Mutations in an antibody Fv against a bacterial DUF2442 protein

The target was a bacterial protein containing a DUF2442 domain, and the sequence used may represent only one domain of it. The site took in several strands, their neighbouring loops and a little of a helix.

Target sequence: MTIDYSIKVTRCEPMPGYKLKVTCSDGATGIFDMSQYVDRGMFRPLKDPQTFDRVRLAFGVPSWPGDIDIAAERVRSDMQII

Starting Fv: VH: QVQLVQSGAEVKKPGSSVKVSCRASGGSLNYAPISWVRQAPGQGLEWMGGIAPFFGIVHYAQKFQGRVTITADASTSTAYMELSSLRSEDTAVYYCARDAIYVVKTGGDDDDDEDYWGQGTLVTVSS VL: AIRMTQSPSSVSASVGDRVTITCRASQSVYLLLAWYQQKPGKAPKLLIYSASSLASGVPSRFSGSGSGTDFTLTISSLQPEDFATYYCQQAQDEPFTFGPGTKVDIK

The two are predicted to dock like this:
């Protein structure tokens, strides 16, 4: 699998269960499951659902308060396509 | 119903600086990046840079390197663009705009395919 | 920087005409292409985002197509309020460059 580092997230919707519904710059739409991330490292603050729900896009990158972000190419490569 | 209201027209001398403000009325700047775009008389649109105010992330077009500073003040819902070392070719209408390309859907903020542009600020640089 | 071109630079047209404007990027911008309409003395207005998605409140006579490097804006039946200048903009890579514009004038 080739990772396309040019990919950006263009739409992002937080969902219950630490999931993001996303659309990427290539038109793909999917569900990105972050439940494994919120117990680890820099992502631990996202375990609070109110914090998780404050996701925003910073020029195509899903980001949260506290300098927390996730690479758009990671989201694209790991999301479940719908 | 967010409106972007910009500061008024300015006349400047070469070598000086101008700071244009852009205030979000009826909403907040926190949900989408704000871009600054200029248009010289009779010419096309030129992207200068943008800010993601929630994160304080700022990106600049390389052409304006060292001359442009983009900031935001969340407490007043206002973004600013300052351009220094003005030249006659900087004469243009300067716009701020909410970027409609990167959209997050949340409860009350899901108006995701509307853009908002300020009314524009004419900056005239003449000796 | 990604260079954007538009064709034609201007067109004279009558009400009811079908108008097609093209935009070409110097490298792939995927679907990250927007179309704007600008009338004299006014700020630009978004028509199309993500290459083909119609912005809220925009009449269905406007449509966009394309991906990668080649994009098209179509006005199926030109109305009096459509006489304006049209710009494409890519948002793949900074600086987020605009095309040079296409002026649609009354014939």
């Amino acid at each position: 699998m080739t990772i396309d580092y040019s990919i950006k997230v263009t739409r992002c919707e937080p969902m219950p269960g630490y999931k993001l519904k996303v659309t990427c710059s290539d038109g793909a739409t999917g569900i990105f499951d972050m439940s494994q991330y919120v117990d680890r490292g820099m992502f631990r603050p996202l375990k609070d659902p109110q914090t998780f729900d404050r996701v925003r896009l910073a020029f195509g990158v899903p980001s949260w308060p506290g300098d927390i972000d996730i690479a758009a190419e990671r989201v694209r490569s790991d999301m479940q396509i719908i | 119903q967010v409106q972007l209201v910009q500061s008024g027209a300015e006349v400047k001398k070469p070598g000086s600086s101008v700071k244009v403000s852009c205030r979000a009325s009826g909403g907040s700047l926190n949900y989408a990046p704000i871009s600054w775009v200029r248009q010289a008389p009779g010419q096309g649109l030129e992207w200068m840079g943008g800010i993601a105010p929630f994160f304080g992330i700022v990106h600049y077009a390389q052409k304006f390197q060292g001359r442009v500073t983009i900031t935001a003040d969340a407490s007043t819902s206002t973004a600013y663009m300052e351009l220094s070392s003005l030249r006659s070719e900087d004469t243009a209408v300067y716009y701020c705009a909410r970027d409609a390309i990167y959209v997050v859907k949340t409860g009350g903020d899901d108006d995701d395919d509307e853009d908002y542009w300020g009314q524009g600020t004419l900056v005239t640089v003449s000796s | 920087a990604i260079r954007m071109t538009q064709s034609p630079s201007s067109v004279s047209a009558s009400v009811g005409d079908r108008v097609t404007i093209t935009c070409r990027a110097s490298q792939s911008v995927y679907l990250l292409l927007a179309w704007y309409q600008q009338k004299p003395g006014k700020a630009p207005k978004l028509l199309i985002y993500s290459a083909s998605s119609l912005a809220s409140g925009v009449p269905s006579r406007f449509s966009g197509s394309g991906s990668g490097t080649d994009f098209t804006l179509t006005i199926s039946s030109l109305q009096p309020e459509d006489f304006a200048t049209y710009y494409c903009q890519q948002a793949q890579d900074e600086p987020f460059t605009f095309g040079p514009g296409t002026k649609v004038d009354i014939k």

Everything said here about binding comes from computed structures and computed outcomes, not from measurement. Residues are numbered sequentially along each chain, and those of the antibody are marked VH or VL. Each step was compared with the reference, the best design up to that point.

Step 1. Together, VH K105Y and VL F96W were predicted to stabilize the complex, and both entered the reference. In CDR-H3, the lysine had placed a positive charge near target R11. Tyrosine instead hydrogen-bonded to R11 and lay against it, keeping the contact with E13 and the backbone bond to C12. The tryptophan in CDR-L3 met target F59, as phenylalanine had. Relief of charge repulsion and a broader ring could each have helped, but their shares were not separated.

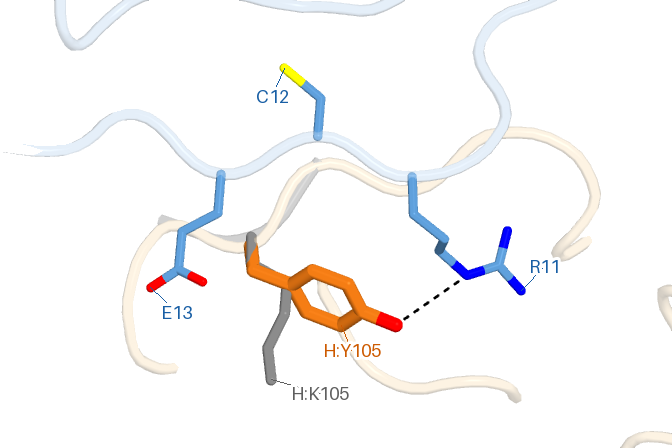
VH K105Y beside target R11, C12 and E13, with the old side chain gray, the new one orange and target residues blue. Here and below, any dashes link polar atoms that lie close in one sampled model; only those that persist from model to model count as bonds in the text.

Step 2. VL Y30F was predicted to be tolerated, with no gain, so tyrosine stayed. Removing this CDR-L1 hydroxyl cost a hydrogen bond to target D4 and contact with S6, while the ring still rested against S25 and D26. The hydroxyl apparently contributed little.

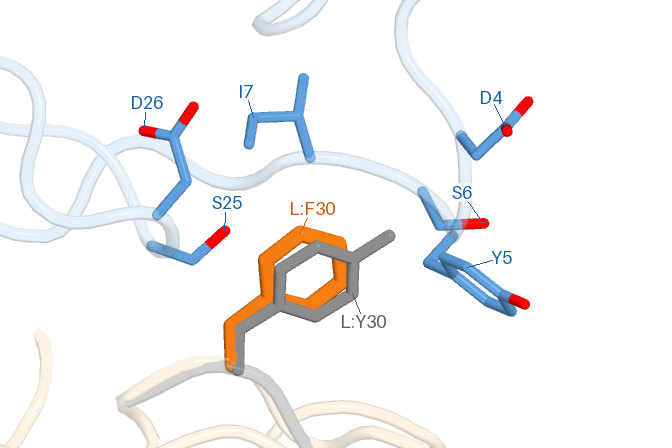
VL Y30F with target D4, S6, S25 and D26.

Step 3. Predicted stability hardly moved with VH I57L, which was not kept. Either side chain at this CDR-H2 position touched target F59, although VH A52 lost its own contact with that ring. The two similar hydrophobic shapes seemed interchangeable here.

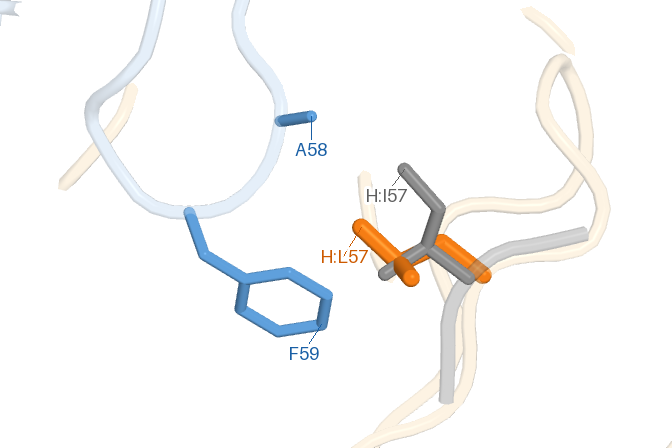
VH I57L near target A58 and F59.

Step 4. VH Y102R was predicted to destabilize the complex and was dropped. This CDR-H3 tyrosine had spread across target K8, T10, L57, F59 and G60. Arginine only grazed T10, and neighbouring VH V103 lost its backbone bond to that residue. A flexible, positive side chain was probably a poor substitute for a ring on a partly hydrophobic surface beside a lysine.

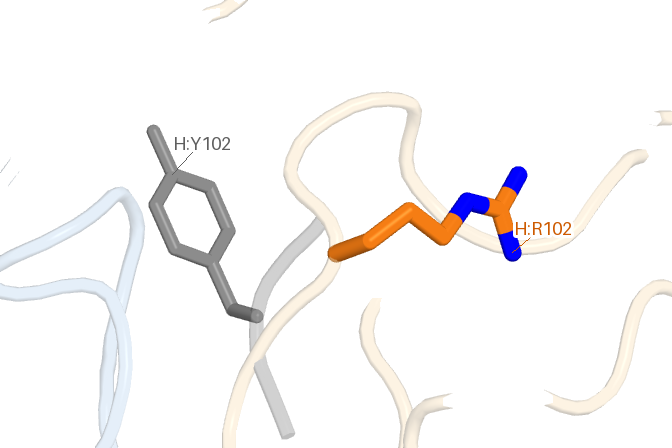
VH Y102R, with the old binder laid onto the new pose and no target residue near enough to draw.

Step 5. The pair VH F54L and VL L32F was predicted to be severely damaging and was discarded. VH F54, in CDR-H2, had lain against target R54, R56 and P65, and VL L32, in CDR-L1, against K8 and S25. The mutant could not be placed reliably, so no new contacts were available to explain the loss.

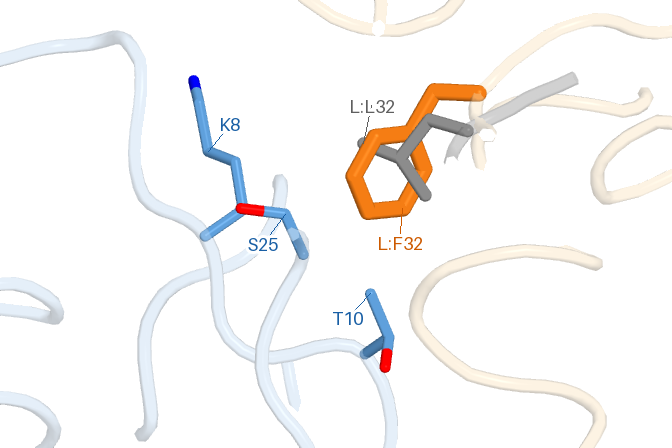
VL L32F with target K8, T10 and S25.

Step 6. Combining VH I57F with VH Y102E was predicted to destabilize the complex, and neither was kept. Again the binding arrangement was uncertain. The isoleucine had touched target F59, and the tyrosine had covered the patch from K8 to G60. Loss of that tyrosine was a plausible cause, given step 4, but the bulkier ring at VH 57 could also have contributed.

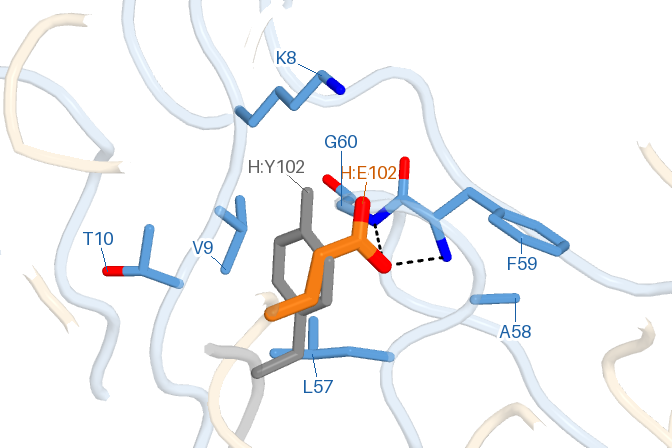
VH Y102E among target K8, T10, L57, F59 and G60.

Step 7. VH F54V was predicted to be roughly neutral, leaving the reference unchanged. Valine gave up the ring's contacts with target R54, R56 and P65, and VH A52 lost touch with F59. The ring therefore looked dispensable, which cast suspicion on VL L32F in step 5 without proving it responsible.

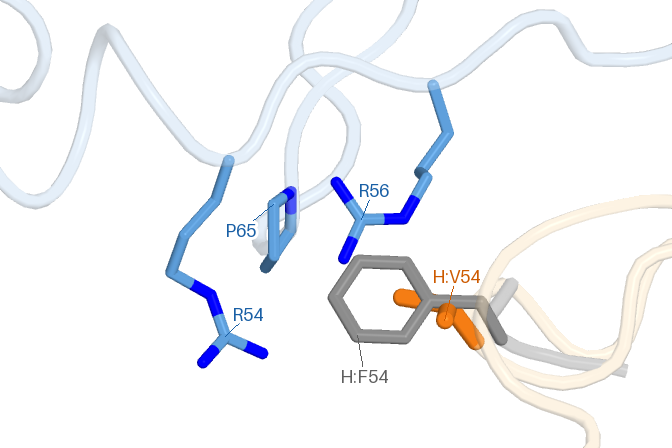
VH F54V opposite target R54, R56 and P65.

Step 8. With VH D113E, the complex was predicted to be about as stable as before, and aspartate remained. It had only brushed target R11 from CDR-H3, and the longer glutamate found no lasting partner. This position seemed peripheral.

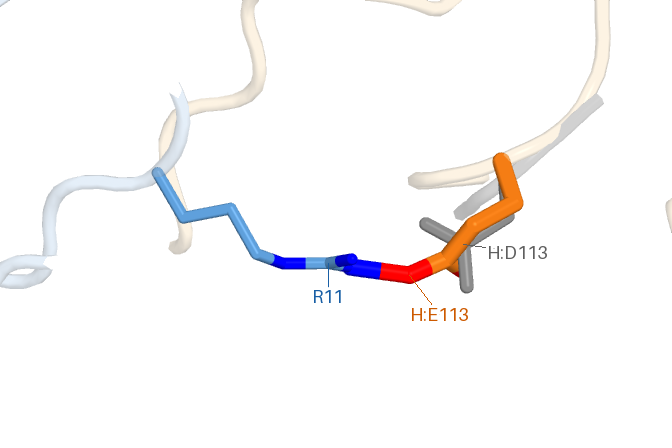
VH D113E near target R11.

Step 9. VH V103L was predicted to be tolerated but brought no advantage and was left out. Leucine kept this CDR-H3 position's backbone bond to target T10 and its contact with R11, while losing the backbone bond to C12. That bond was apparently not essential.

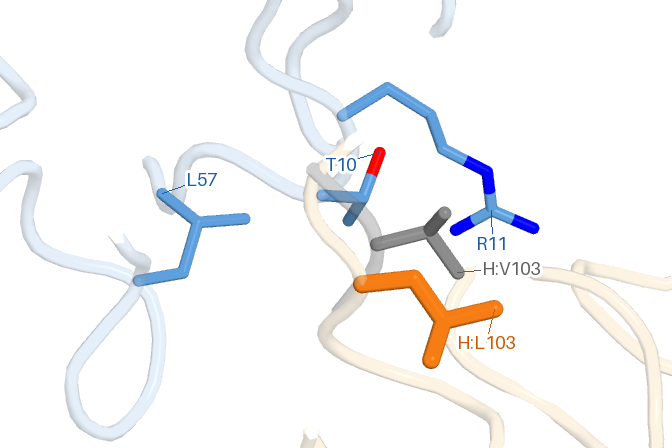
VH V103L with target T10, R11 and L57.

Step 10. VH P33I was predicted to be advantageous and joined the reference. Both proline and isoleucine reached target F59 from CDR-H1, so the contacts alone did not explain the gain. Isoleucine may have fitted the ring better, or removing proline may have let the backbone relax.

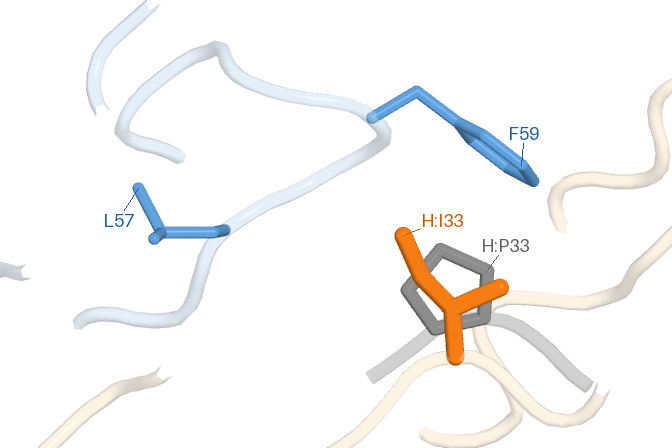
VH P33I beside target L57 and F59.

Step 11. VH Y31I was predicted to stabilize the complex and was carried forward. The CDR-H1 tyrosine had leaned on target R56, whereas isoleucine made no persistent contact with the target. The contacts offered no reason for the improvement, though they suggested that touching R56 from here was unnecessary.

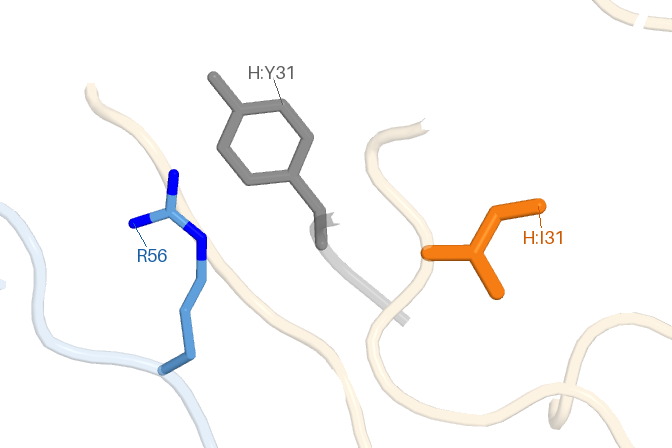
VH Y31I near target R56.

Step 12. VL Q92L was predicted to be damaging, so glutamine stayed. In CDR-L3, it had hydrogen-bonded to the backbone of target S6, while its own backbone bonded to K8. Leucine touched S6 but made neither bond, and VH F55 lost contact with target P65. An exposed backbone probably needed a polar partner that leucine could not supply.

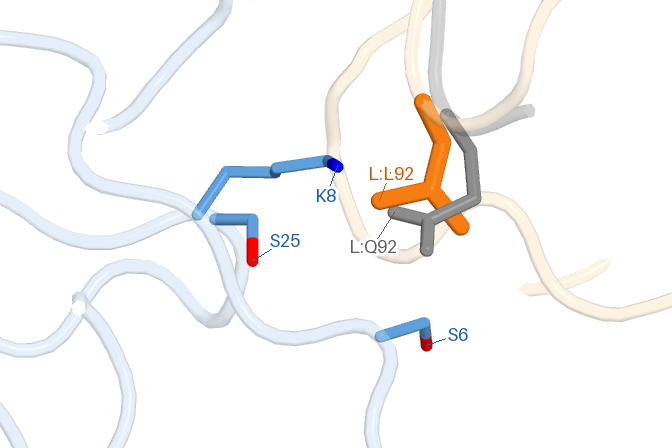
VL Q92L with target S6, K8 and S25.

Step 13. No appreciable change in stability was predicted for VL D93N, and it was not adopted. Neither residue engaged the target consistently from this CDR-L3 position, which may explain why removing the charge mattered so little.

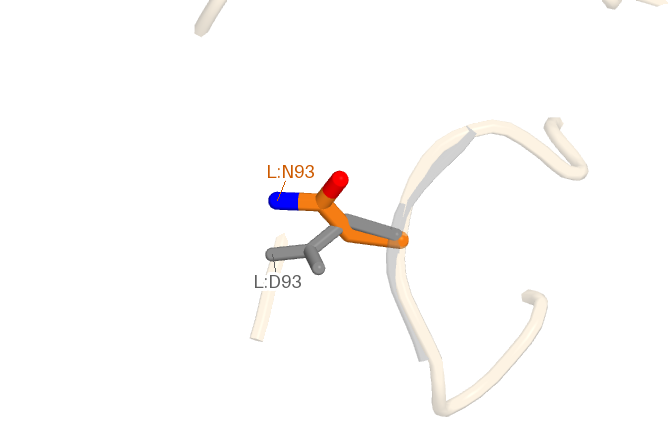
VL D93N, with no target residue near enough to draw.

Step 14. VL Q92K was predicted to destabilize the complex strongly and was rejected. The backbone bond to target K8 survived, but the bond to S6 did not. VL Y30 lost contact with target D26, and VL L32 with K8. VL Y49 reached target R11, and VH Y105 regained a backbone bond to C12 that had lapsed, without making up the difference. Lysine probably both lacked the amide's bonding geometry and brought an unwelcome charge near K8.

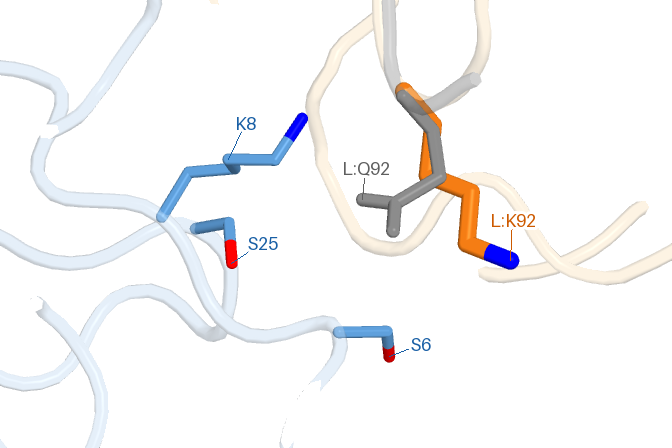
VL Q92K with target S6, K8 and S25.

Step 15. VH I31D with VL Q92L was predicted to be highly damaging, and both were set aside. Aspartate formed a salt bridge with target R56 where isoleucine had been unengaged, but leucine again forfeited the bonds to S6 and K8. VH V103 and Y105 gained backbone bonds to target C12, while VL Y30 lost its bond to D4. Step 12 implicated the leucine, although the larger loss here was not clearly explained.

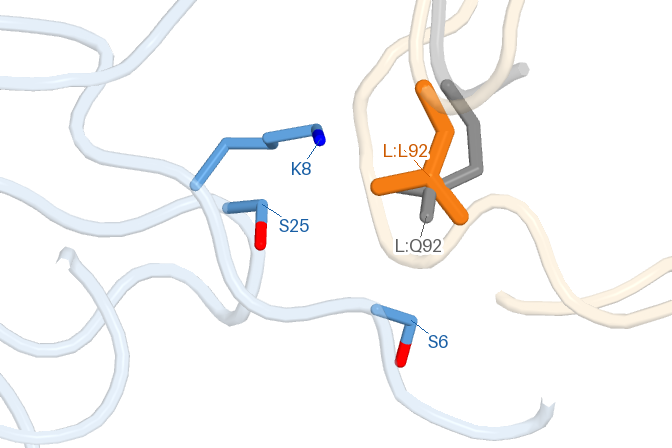
VL Q92L with target S6, K8 and S25.

Step 16. VL L31I was predicted to destabilize the complex, and leucine was retained. This CDR-L1 residue kept its backbone bond to target S25, but its contact shifted from D26 to G27. VH Y105 also regained its bond to target C12. Isoleucine branches closer to the backbone, which may have spoiled the fit against this turn.

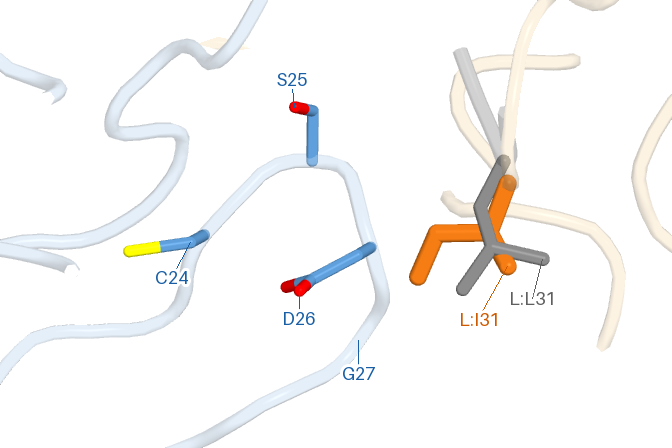
VL L31I along target C24, S25, D26 and G27.

Step 17. VH I31D and VH I101T were jointly predicted to be tolerated, without displacing the reference. Aspartate again paired with target R56, and threonine in CDR-H3 skimmed T10 as isoleucine had. VH Y102 and V104 gained contact with target L57, and VH V103 a backbone bond to C12. These additions brought no net benefit, perhaps because exposed salt bridges must compete with water.

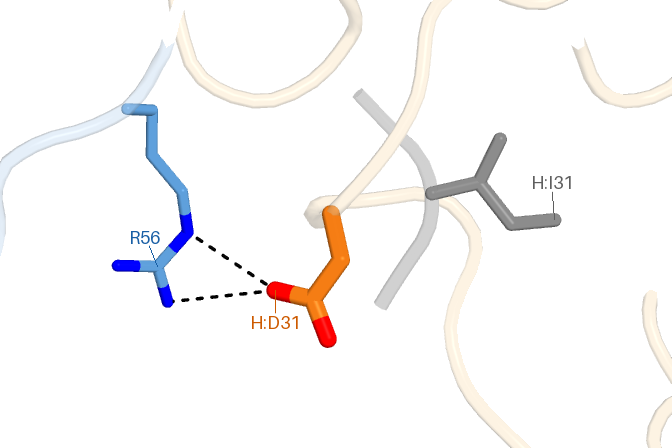
VH I31D opposite target R56.

The best design was the reference established at step 11, carrying VH Y31I, P33I and K105Y with VL F96W. It was predicted to form a much more stable complex than the starting Fv, although confidence in its modelled interface was only moderate.

Final Fv: VH: QVQLVQSGAEVKKPGSSVKVSCRASGGSLNIAIISWVRQAPGQGLEWMGGIAPFFGIVHYAQKFQGRVTITADASTSTAYMELSSLRSEDTAVYYCARDAIYVVYTGGDDDDDEDYWGQGTLVTVSS VL: AIRMTQSPSSVSASVGDRVTITCRASQSVYLLLAWYQQKPGKAPKLLIYSASSLASGVPSRFSGSGSGTDFTLTISSLQPEDFATYYCQQAQDEPWTFGPGTKVDIK

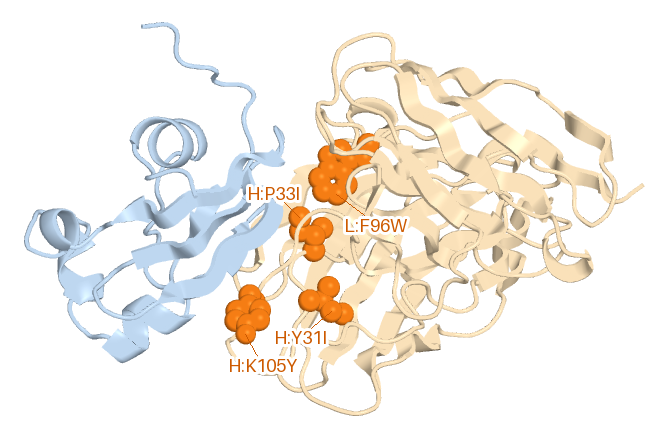
The final complex, with the target pale blue, the Fv pale orange and side chains that differ from the start as orange spheres.

For this target, the predictions favored a hydrophobic surround for F59, supplied by VH I33, A52 and I57 and VL W96, with VH H59 alongside. They favored tyrosine at VH 102 over target K8 to T10, next to the backbone bond from VH V103 to T10. Tyrosine at VH 105, against target R11 and E13, belonged to a favorable pair with VL W96. Isoleucine was preferred to tyrosine at VH 31, despite making no steady contact. On the light chain, the predictions favored glutamine at VL 92 for bonding to target S6 and K8, and leucine at VL 31 against the S25 and D26 turn.

They allowed some freedom at VH 54, 103 and 113 and VL 30 and 93. They argued against a charged replacement for VH Y102, leucine or lysine at VL 92, isoleucine at VL 31 and, less certainly, a bulky ring at VL 32. Adding a salt bridge to target R56 offered no evident predicted advantage.